User: The target is a methyltransferase from Methanosarcinales.

Target sequence: MTSITYRDKTIQLVPHVYEPAEDSFLLVDALLENIQNGDRVLEVGCGSGIVSVFASNIASSVVATDLNPHAVECAAGNGVPVVRTDLYSGLIGTFDLIVFNPPYLPTSKNERLGGWDDLMLDGGPDGRRTIARFLEGIGDFLPPGGRVLLLVSSLTGVSEVSRLMQDAGLATETVSESRHFFEQLVVLKGSK

Starting minibinder sequence: VEVWLPDGEPLPPGDARPLTREEARRLAPDYFVVRLNPDDDDDDDDDDLDEYVVLDADGNLVR

In silico complex, binder last:
Amino acid sequence: MTSITYRDKTIQLVPHVYEPAEDSFLLVDALLENIQNGDRVLEVGCGSGIVSVFASNIASSVVATDLNPHAVECAAGNGVPVVRTDLYSGLIGTFDLIVFNPPYLPTSKNERLGGWDDLMLDGGPDGRRTIARFLEGIGDFLPPGGRVLLLVSSLTGVSEVSRLMQDAGLATETVSESRHFFEQLVVLKGSK
Amino acid sequence: VEVWLPDGEPLPPGDARPLTREEARRLAPDYFVVRLNPDDDDDDDDDDLDEYVVLDADGNLVR
């Protein structure tokens, strides 16, 4: 049994679940700067549930999804209602704030660029297929004033993802960034 | 699709409830509403009952 503490929260971790790292922390910080009292929050791809745990203090409600059954059990054990599903499949209604850290970001699995190969995890040559699927239907889940926070590595292509968000009808801006040796991490905010 | 409660336990068997799509949408602003079989053809018949799980804002099951 392992845990990590970030800010004032302790998150329980189990095997086969994404350990929170710099991408997770950047997204948590961006969440805290953008969440509003009364928001209904959805976290897609929650892993351990760390983002949802922080959202729970402020949001009126939080639900999370993940496809990994170990992540679902882990996040539920951290106090998050969780749905095991692909992206948001099966969810009904709208969420004021939707948060997604795509599970294939290099920052969380490999900080050494020369020894890493994750080509098939991203669903295509450029690694943006999962993000495109996420964005394709997202407008149906956002009310007027709804927002999306999306974690993107420079290795995935920040400008390319920003274009996908604009094509999905979202007013898009960078709200956080951090620079590391071989990549930049960015949180993009899309607004309806 | 599987629902897990914030106490760390999976949804108990038999707690899904039948709703039409319109009923589910009417509940969604105040609850978490999850369709358990979402890949069925939802364009065929909006009056059919499907199996849903409804949770309140705290993640507690609503019967």
């Amino acid at each position: 049994m392992t845990s990590i503490t970030y800010r004032d929260k302790t998150i329980q971790l189990v095997p086969h679940v994404y350990e929170p790292a710099e991408d997770s922390f950047l997204l948590v910080d961006a969440l805290l700067e953008n969440i509003q009292n009364g928001d209904r929050v959805l976290e897609v791809g929650c892993g351990s549930g760390i983002v949802s745990v922080f959202a729970s203090n402020i949001a009126s409600s939080v639900v999370a999804t993940d496809l990994n059954p170990h992540a679902v059990e882990c996040a539920a054990g951290n106090g998050v209602p969780v749905v095991r599903t692909d992206l948001y499949s099966g969810l009904i209604g709208t969420f004021d704030l939707i948060v997604f850290n795509p599970p294939y970001l290099p920052t969380s699995k490999n900080e050494r660029l020369g020894g890493w190969d994750d080509l098939m995890l991203d669903g295509g040559p450029d690694g943006r297929r999962t993000i495109a699927r996420f964005l394709e239907g997202i407008g149906d889940f956002l009310p007027p004033g709804g927002r999306v926070l999306l974690l993107v590595s420079s290795l995935t292509g920040v400008s390319e993802v920003s274009r996908l968000m604009q094509d999905a009808g979202l007013a898009t801006e960078t709200v956080s960034e951090s620079r590391h040796f071989f990549e930049q991490l960015v949180v993009l905010k899309g607004s309806k | 699709v599987e629902v897990w409660l914030p106490d760390g336990e999976p949804l108990p068997p038999g707690d899904a409830r039948p709703l039409t799509r319109e009923e589910a949408r009417r509940l969604a602003p105040d609850y978490f509403v999850v369709r358990l079989n979402p890949d069925d053809d939802d364009d065929d018949d909006d009056d059919d009952l499907d199996e849903y799980v409804v949770l309140d804002a705290d993640g507690n099951l609503v019967r």

Expert: Every structure here, and every gain, loss or unchanged result, is a computational estimate rather than a measurement.

User: The first round pairs G8L with A28E in the binder. Which way does binding move?

Expert: Predicted binding deteriorates sharply, so the starting design remains the running best. In it, the binder's loop residue Gly8 makes a backbone hydrogen bond with target Ala76, while Ala28, in the binder's helix, rests against target Ile92 and bonds through its backbone to target Arg40. The variant cannot be placed reliably on the target. Either small residue may lack room to grow, but the pair doesn't reveal which.

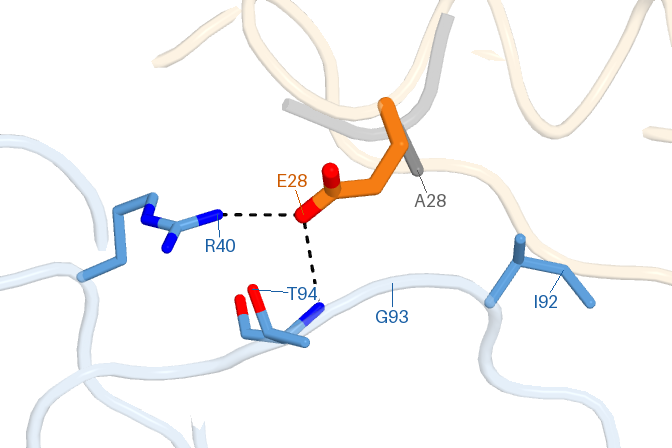
A28E is shown with the old side chain gray, the new one orange, and target Arg40, Ile92, Gly93 and Thr94 blue. In every panel, a dashed line is a polar contact in that particular model; the text goes by what most predictions agree on, which may be fewer bonds.

User: Does P10K leave affinity intact?

Expert: Predicted affinity actually increases, and P10K is carried forward into the running best. Neither proline nor lysine at this binder loop position keeps a steady contact with the target, so the contacts don't explain the gain.

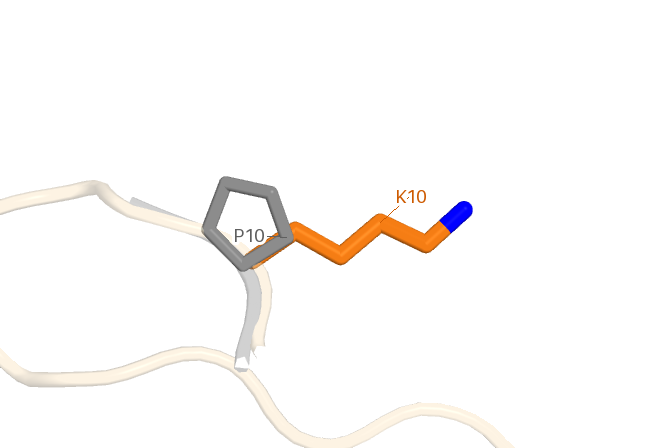
P10K is shown, with no target residue near enough to draw.

User: Does E2N with Y31F gain or lose affinity relative to the running best?

Expert: It loses predicted affinity and is dropped. Glu2, on the binder's first strand, lies against target Arg84 and forms a salt bridge with it, whereas neutral Asn2 keeps only their backbone hydrogen bond. Binder loop residue 31 bonds through its backbone to target Arg40 as either tyrosine or phenylalanine. The missing charge pair is the likelier cause, though the swaps aren't separated.

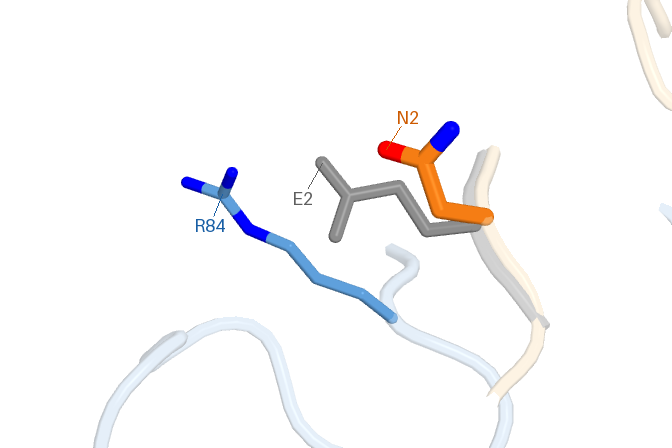
E2N is shown beside target Arg84.

User: In which direction does R25K shift binding?

Expert: There is no clear change in predicted binding, so the running best keeps Arg25. Arginine and lysine, both long and positive, only graze target Ile92 from the binder's helix, which suggests little is at stake in this exchange.

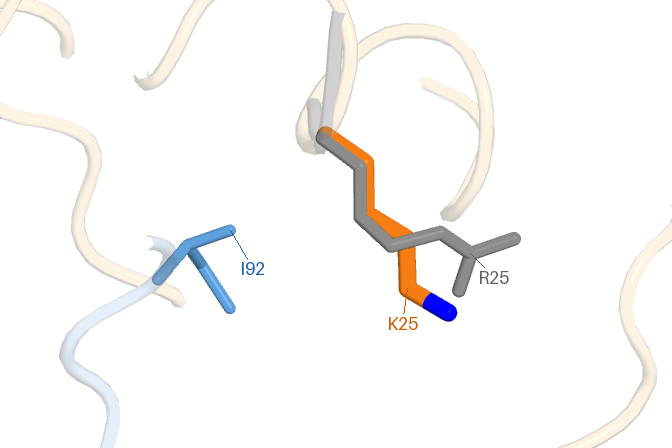
R25K is shown near target Ile92.

User: Is affinity preserved with V34L?

Expert: No, predicted affinity drops steeply, and Val34 stays. From the binder's third strand, valine nestles against target Val83 and Leu91. Leucine keeps both and also reaches target Gly90, so lost contacts aren't the explanation. Valine branches close to the backbone and favors strands, and the longer leucine may fit this hydrophobic spot less comfortably.

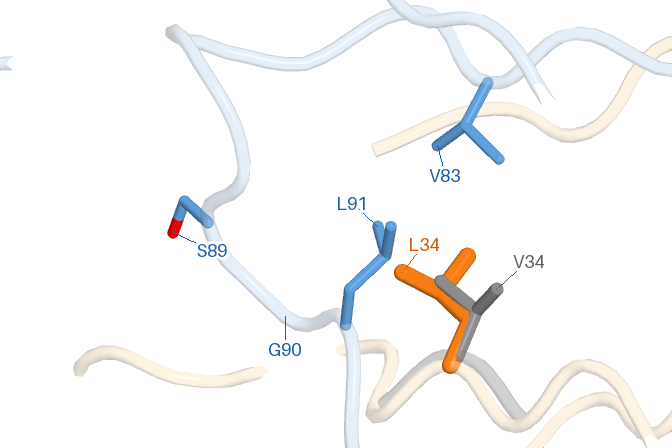
V34L is shown with target Val83, Ser89, Gly90 and Leu91.

User: Is F32M a gain or a loss?

Expert: Neither, as predicted affinity is about the same, and the swap isn't kept. Phe32, on the binder's third strand, covers target Ser61, Val62, Val63 and Phe95, while methionine meets only Val63. The backbone bonds from binder Ala28 and Tyr31 to target Arg40 also go, as does binder Val34's contact with target Leu91. These interactions appear dispensable here.

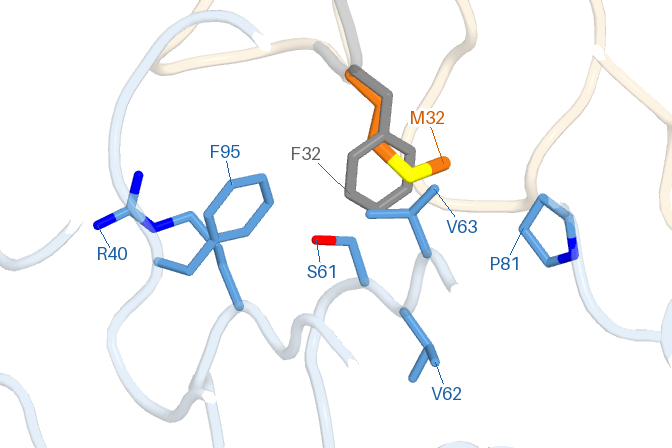
F32M is shown with target Arg40, Ser61, Val62, Val63, Pro81 and Phe95.

User: What happens to binding with L5W and V33M together?

Expert: Modelled binding deteriorates greatly, and both are discarded. Binder Leu5, in a loop, only brushes target Ala76 and Val80. Val33, on the binder's third strand, sits against target Ile92 and pairs with its backbone. No dependable bound arrangement emerges for the variant. A bulky tryptophan or the loss of a strand-favoring valine could be responsible.

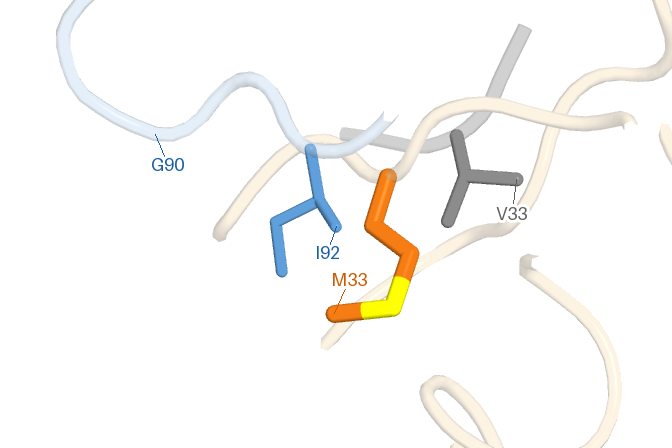
V33M is shown with target Gly90 and Ile92.

User: Does affinity hold with A28Y?

Expert: No, computed affinity falls a long way, so Ala28 stays. Alanine touches target Ile92 and bonds through its backbone to target Arg40, but tyrosine finds no lasting contact. Binder Tyr31, Val34 and Tyr52 also lose their links to target Arg40, Leu91 and Ile92, respectively. The ring probably cannot fit where a methyl group does, shifting the binder.

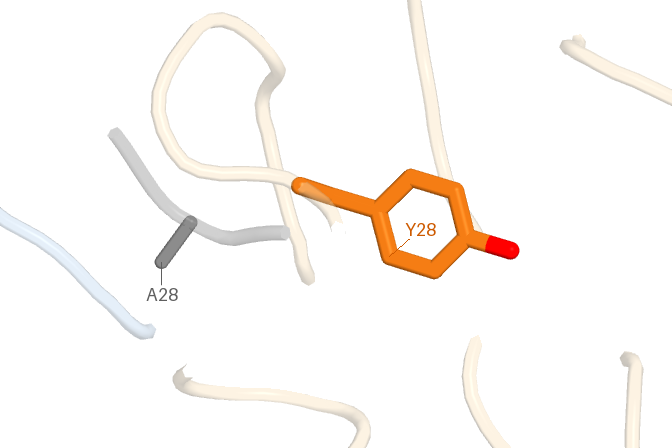
A28Y is shown with the old binder laid onto the new pose and no target residue near enough to draw.

User: Does V1Q plus G8H gain or lose affinity?

Expert: It loses a great deal of predicted affinity, and neither swap is kept. At the binder's tip, Val1 skims target Val83, Arg84, Thr85 and Ser89, whereas glutamine settles against Thr85 and hydrogen-bonds to it. Binder Gly8 only grazes target Ala76 and Gly77 in the running best, and histidine leans on Gly77. These added contacts don't explain the loss. The loop may need glycine's backbone freedom, but that swap isn't isolated.

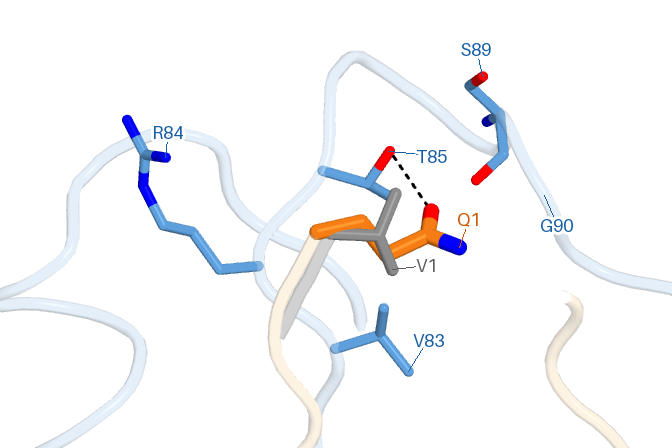
V1Q is shown with target Val83, Arg84, Thr85, Ser89 and Gly90.

User: Which way does W4T take binding?

Expert: Predicted binding deteriorates severely, so Trp4 stays. From the binder's first strand, tryptophan spreads over Val72, Glu73 and Ala76 on a target helix and Val82 on a target strand. Threonine retains the backbone bond to Val82 but otherwise rests only on Val72. The broad ring seems to bury surface that a small polar side chain cannot.

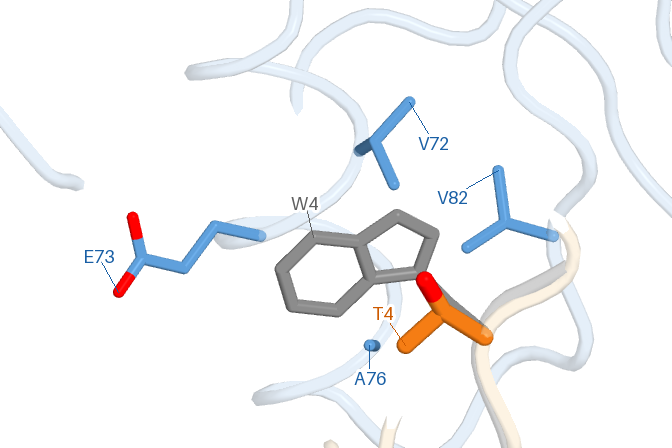
W4T is shown with target Val72, Glu73, Ala76 and Val82.

User: Do L5S and F32R together leave affinity intact?

Expert: No, predicted affinity drops heavily, and the running best stands. Binder residue 5 still just brushes target Ala76 and Val80. Binder Arg32 keeps target Val63 and adds Pro81, but gives up Ser61, Val62 and Phe95. The backbone bonds to target Arg40 vanish, as does binder Pro6's contact with target Gly79. Since methionine sheds many of the same contacts harmlessly, a charge on this hydrophobic patch is a plausible cause, though L5S may contribute.

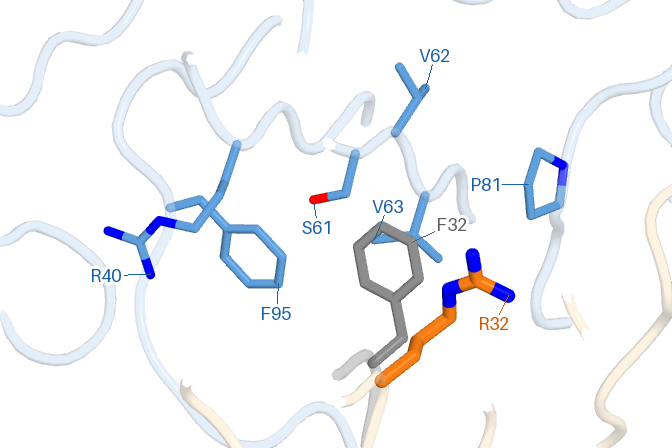
F32R is shown with target Arg40, Ser61, Val62, Val63, Pro81 and Phe95.

User: Is affinity gained or lost with G8N and R25L?

Expert: Much is lost in the prediction, and both swaps are dropped. Binder Asn8 turns glycine's light touch on target Ala76 and Gly77 into close contact, with a backbone bond to Ala76. Binder Leu25 likewise sits more firmly on target Ile92 than arginine does. The contacts don't account for the result. Every variant replacing Gly8 so far fares badly, hinting that glycine matters, but each carries a second swap.

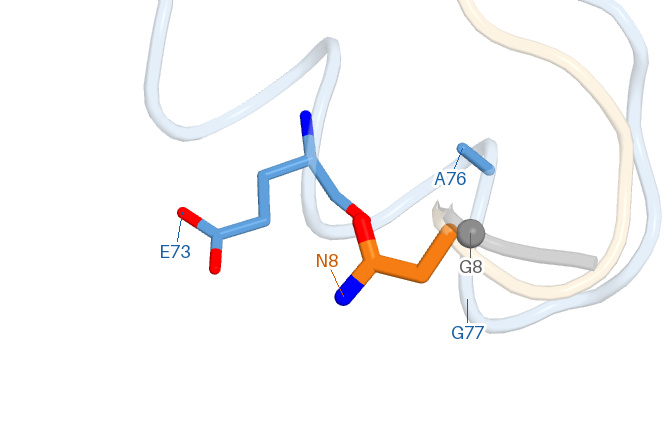
G8N is shown with target Glu73, Ala76 and Gly77.

User: How does binding respond to A28M?

Expert: Computed binding deteriorates sharply, and alanine is retained. Methionine keeps target Ile92 and reaches Gly93, but the backbone bonds from binder residues 28 and 31 to target Arg40 disappear, and binder Pro38 leaves target Ser89. Together with the tyrosine result, this suggests that the binder's helix needs a small side chain here to seat properly.

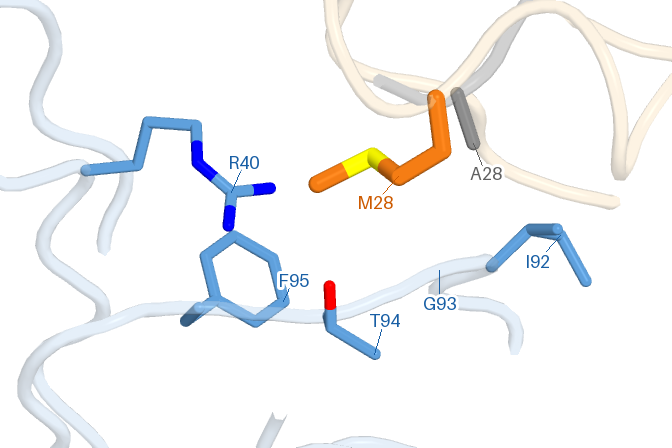
A28M is shown with target Arg40, Ile92, Gly93, Thr94 and Phe95.

User: Is affinity maintained with E2K?

Expert: No, predicted affinity plunges, so Glu2 stays. The backbone bond with target Arg84 survives, but the salt bridge gives way to positive charges close together. A new contact between binder Val1 and target Thr85 doesn't compensate. Repulsion would explain why this loss is larger than that of the variant carrying neutral asparagine.

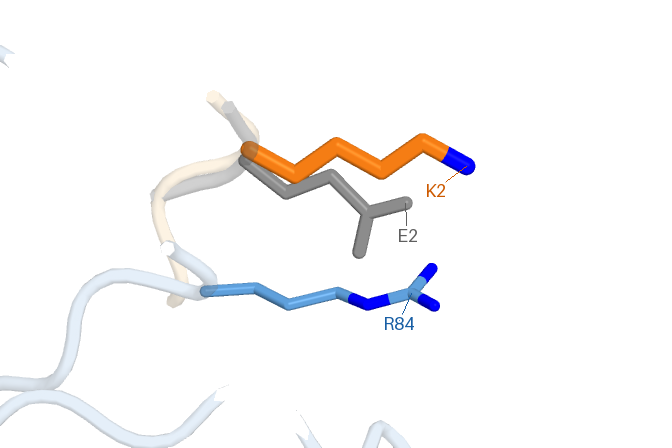
E2K is shown beside target Arg84.

User: Does P6V with A57Q gain or lose against the running best?

Expert: It loses predicted affinity by a wide margin and is set aside. The binder's loop residue Pro6 fits against target Gly79, Val80 and Pro81, and valine misses Val80. In another binder loop, Ala57 scarcely reaches target Ser60 and Ser61, while glutamine contacts Ser61 and hydrogen-bonds to it. Proline's rigid ring may hold its loop in shape, but either swap could be the cause.

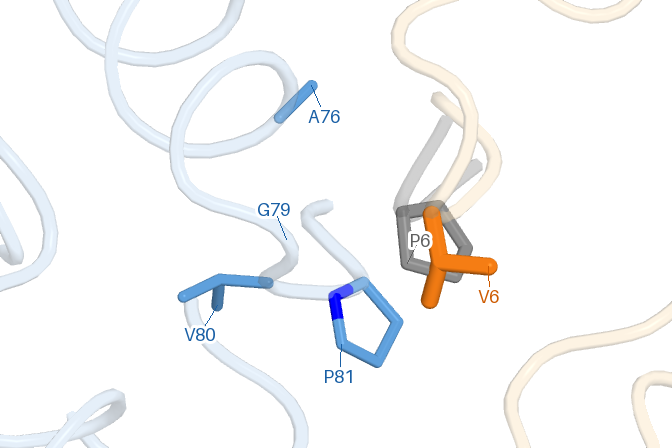
P6V is shown with target Ala76, Gly79, Val80 and Pro81.

User: In which direction do F32I and D43A move binding?

Expert: Predicted binding improves, and both join P10K in the running best. Of phenylalanine's target partners, binder Ile32 keeps only Val63. The backbone bonds to target Arg40 and binder Val34's contact with target Leu91 go too, as with methionine. Binder loop residue 43 has no steady target contact before or after, so the contacts don't explain the gain. Isoleucine may suit the strand, or alanine may ease repulsion in the aspartate-rich loop, but neither can take sole credit.

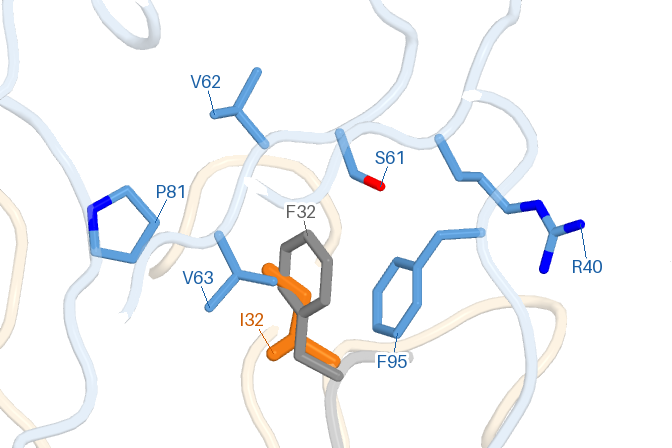
F32I is shown with target Arg40, Ser61, Val62, Val63, Pro81 and Phe95.

User: Does D40E leave affinity intact?

Expert: Yes, predicted affinity is essentially intact, and the running best keeps Asp40. The swap lengthens a side chain in the binder's acidic loop without altering its charge, and neither version steadily engages the target.

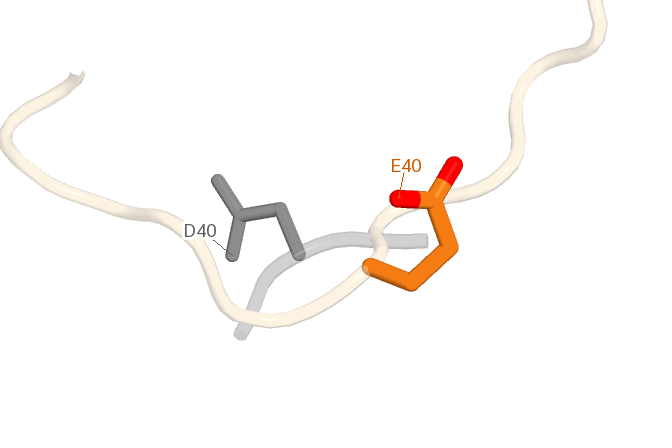
D40E is shown, with no target residue near enough to draw.

User: Does D41E bring a gain or a loss?

Expert: Neither is predicted, so Asp41 stays. This neighboring binder loop position makes no lasting target contact with either acid, which fits the lack of effect.

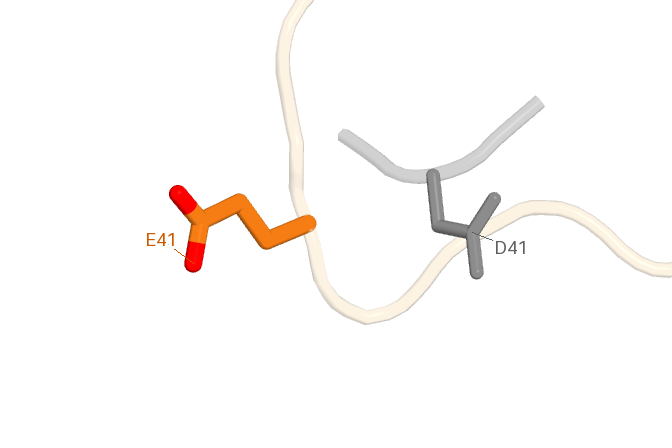
D41E is shown, with no target residue near enough to draw.

User: Which design is best overall?

Expert: The one carrying P10K, F32I and D43A, which is predicted to bind better than the start and has a confidently modelled interface.

Final sequence: VEVWLPDGEKLPPGDARPLTREEARRLAPDYIVVRLNPDDDDADDDDDLDEYVVLDADGNLVR

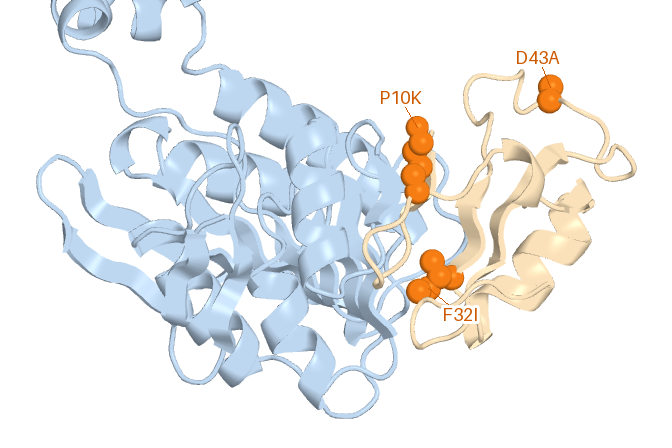
The whole final complex is shown with the target pale blue, the binder pale orange and the side chains that differ from the start as orange spheres.

User: What does this target want from a binder?

Expert: The predictions favor backbone pairing supported by well-fitted side chains. On the binder's first strand, that means an acidic Glu2 opposite target Arg84 and a broad aromatic Trp4 over target Val72, Glu73, Ala76 and Val82. The following binder loop seems best with rigid Pro6 and flexible Gly8, though that evidence comes from paired swaps.

On the binder's third strand, Val33 and Arg35 pair with the backbone of target Ile92 and Gly90, supported by contacts from binder Pro38 and Tyr52. The predictions favor a compact binder Val34 against target Val83, an uncharged hydrophobic residue 32 against target Val63, and a small Ala28 in the helix beside target Ile92.

They disfavor a positive charge at binder position 2, a small polar residue at 4, bulk at 28, leucine at 34 and probably a charge at 32. Extra contacts alone are a poor guide, since several variants add them and lose predicted affinity, while the best design gives some up.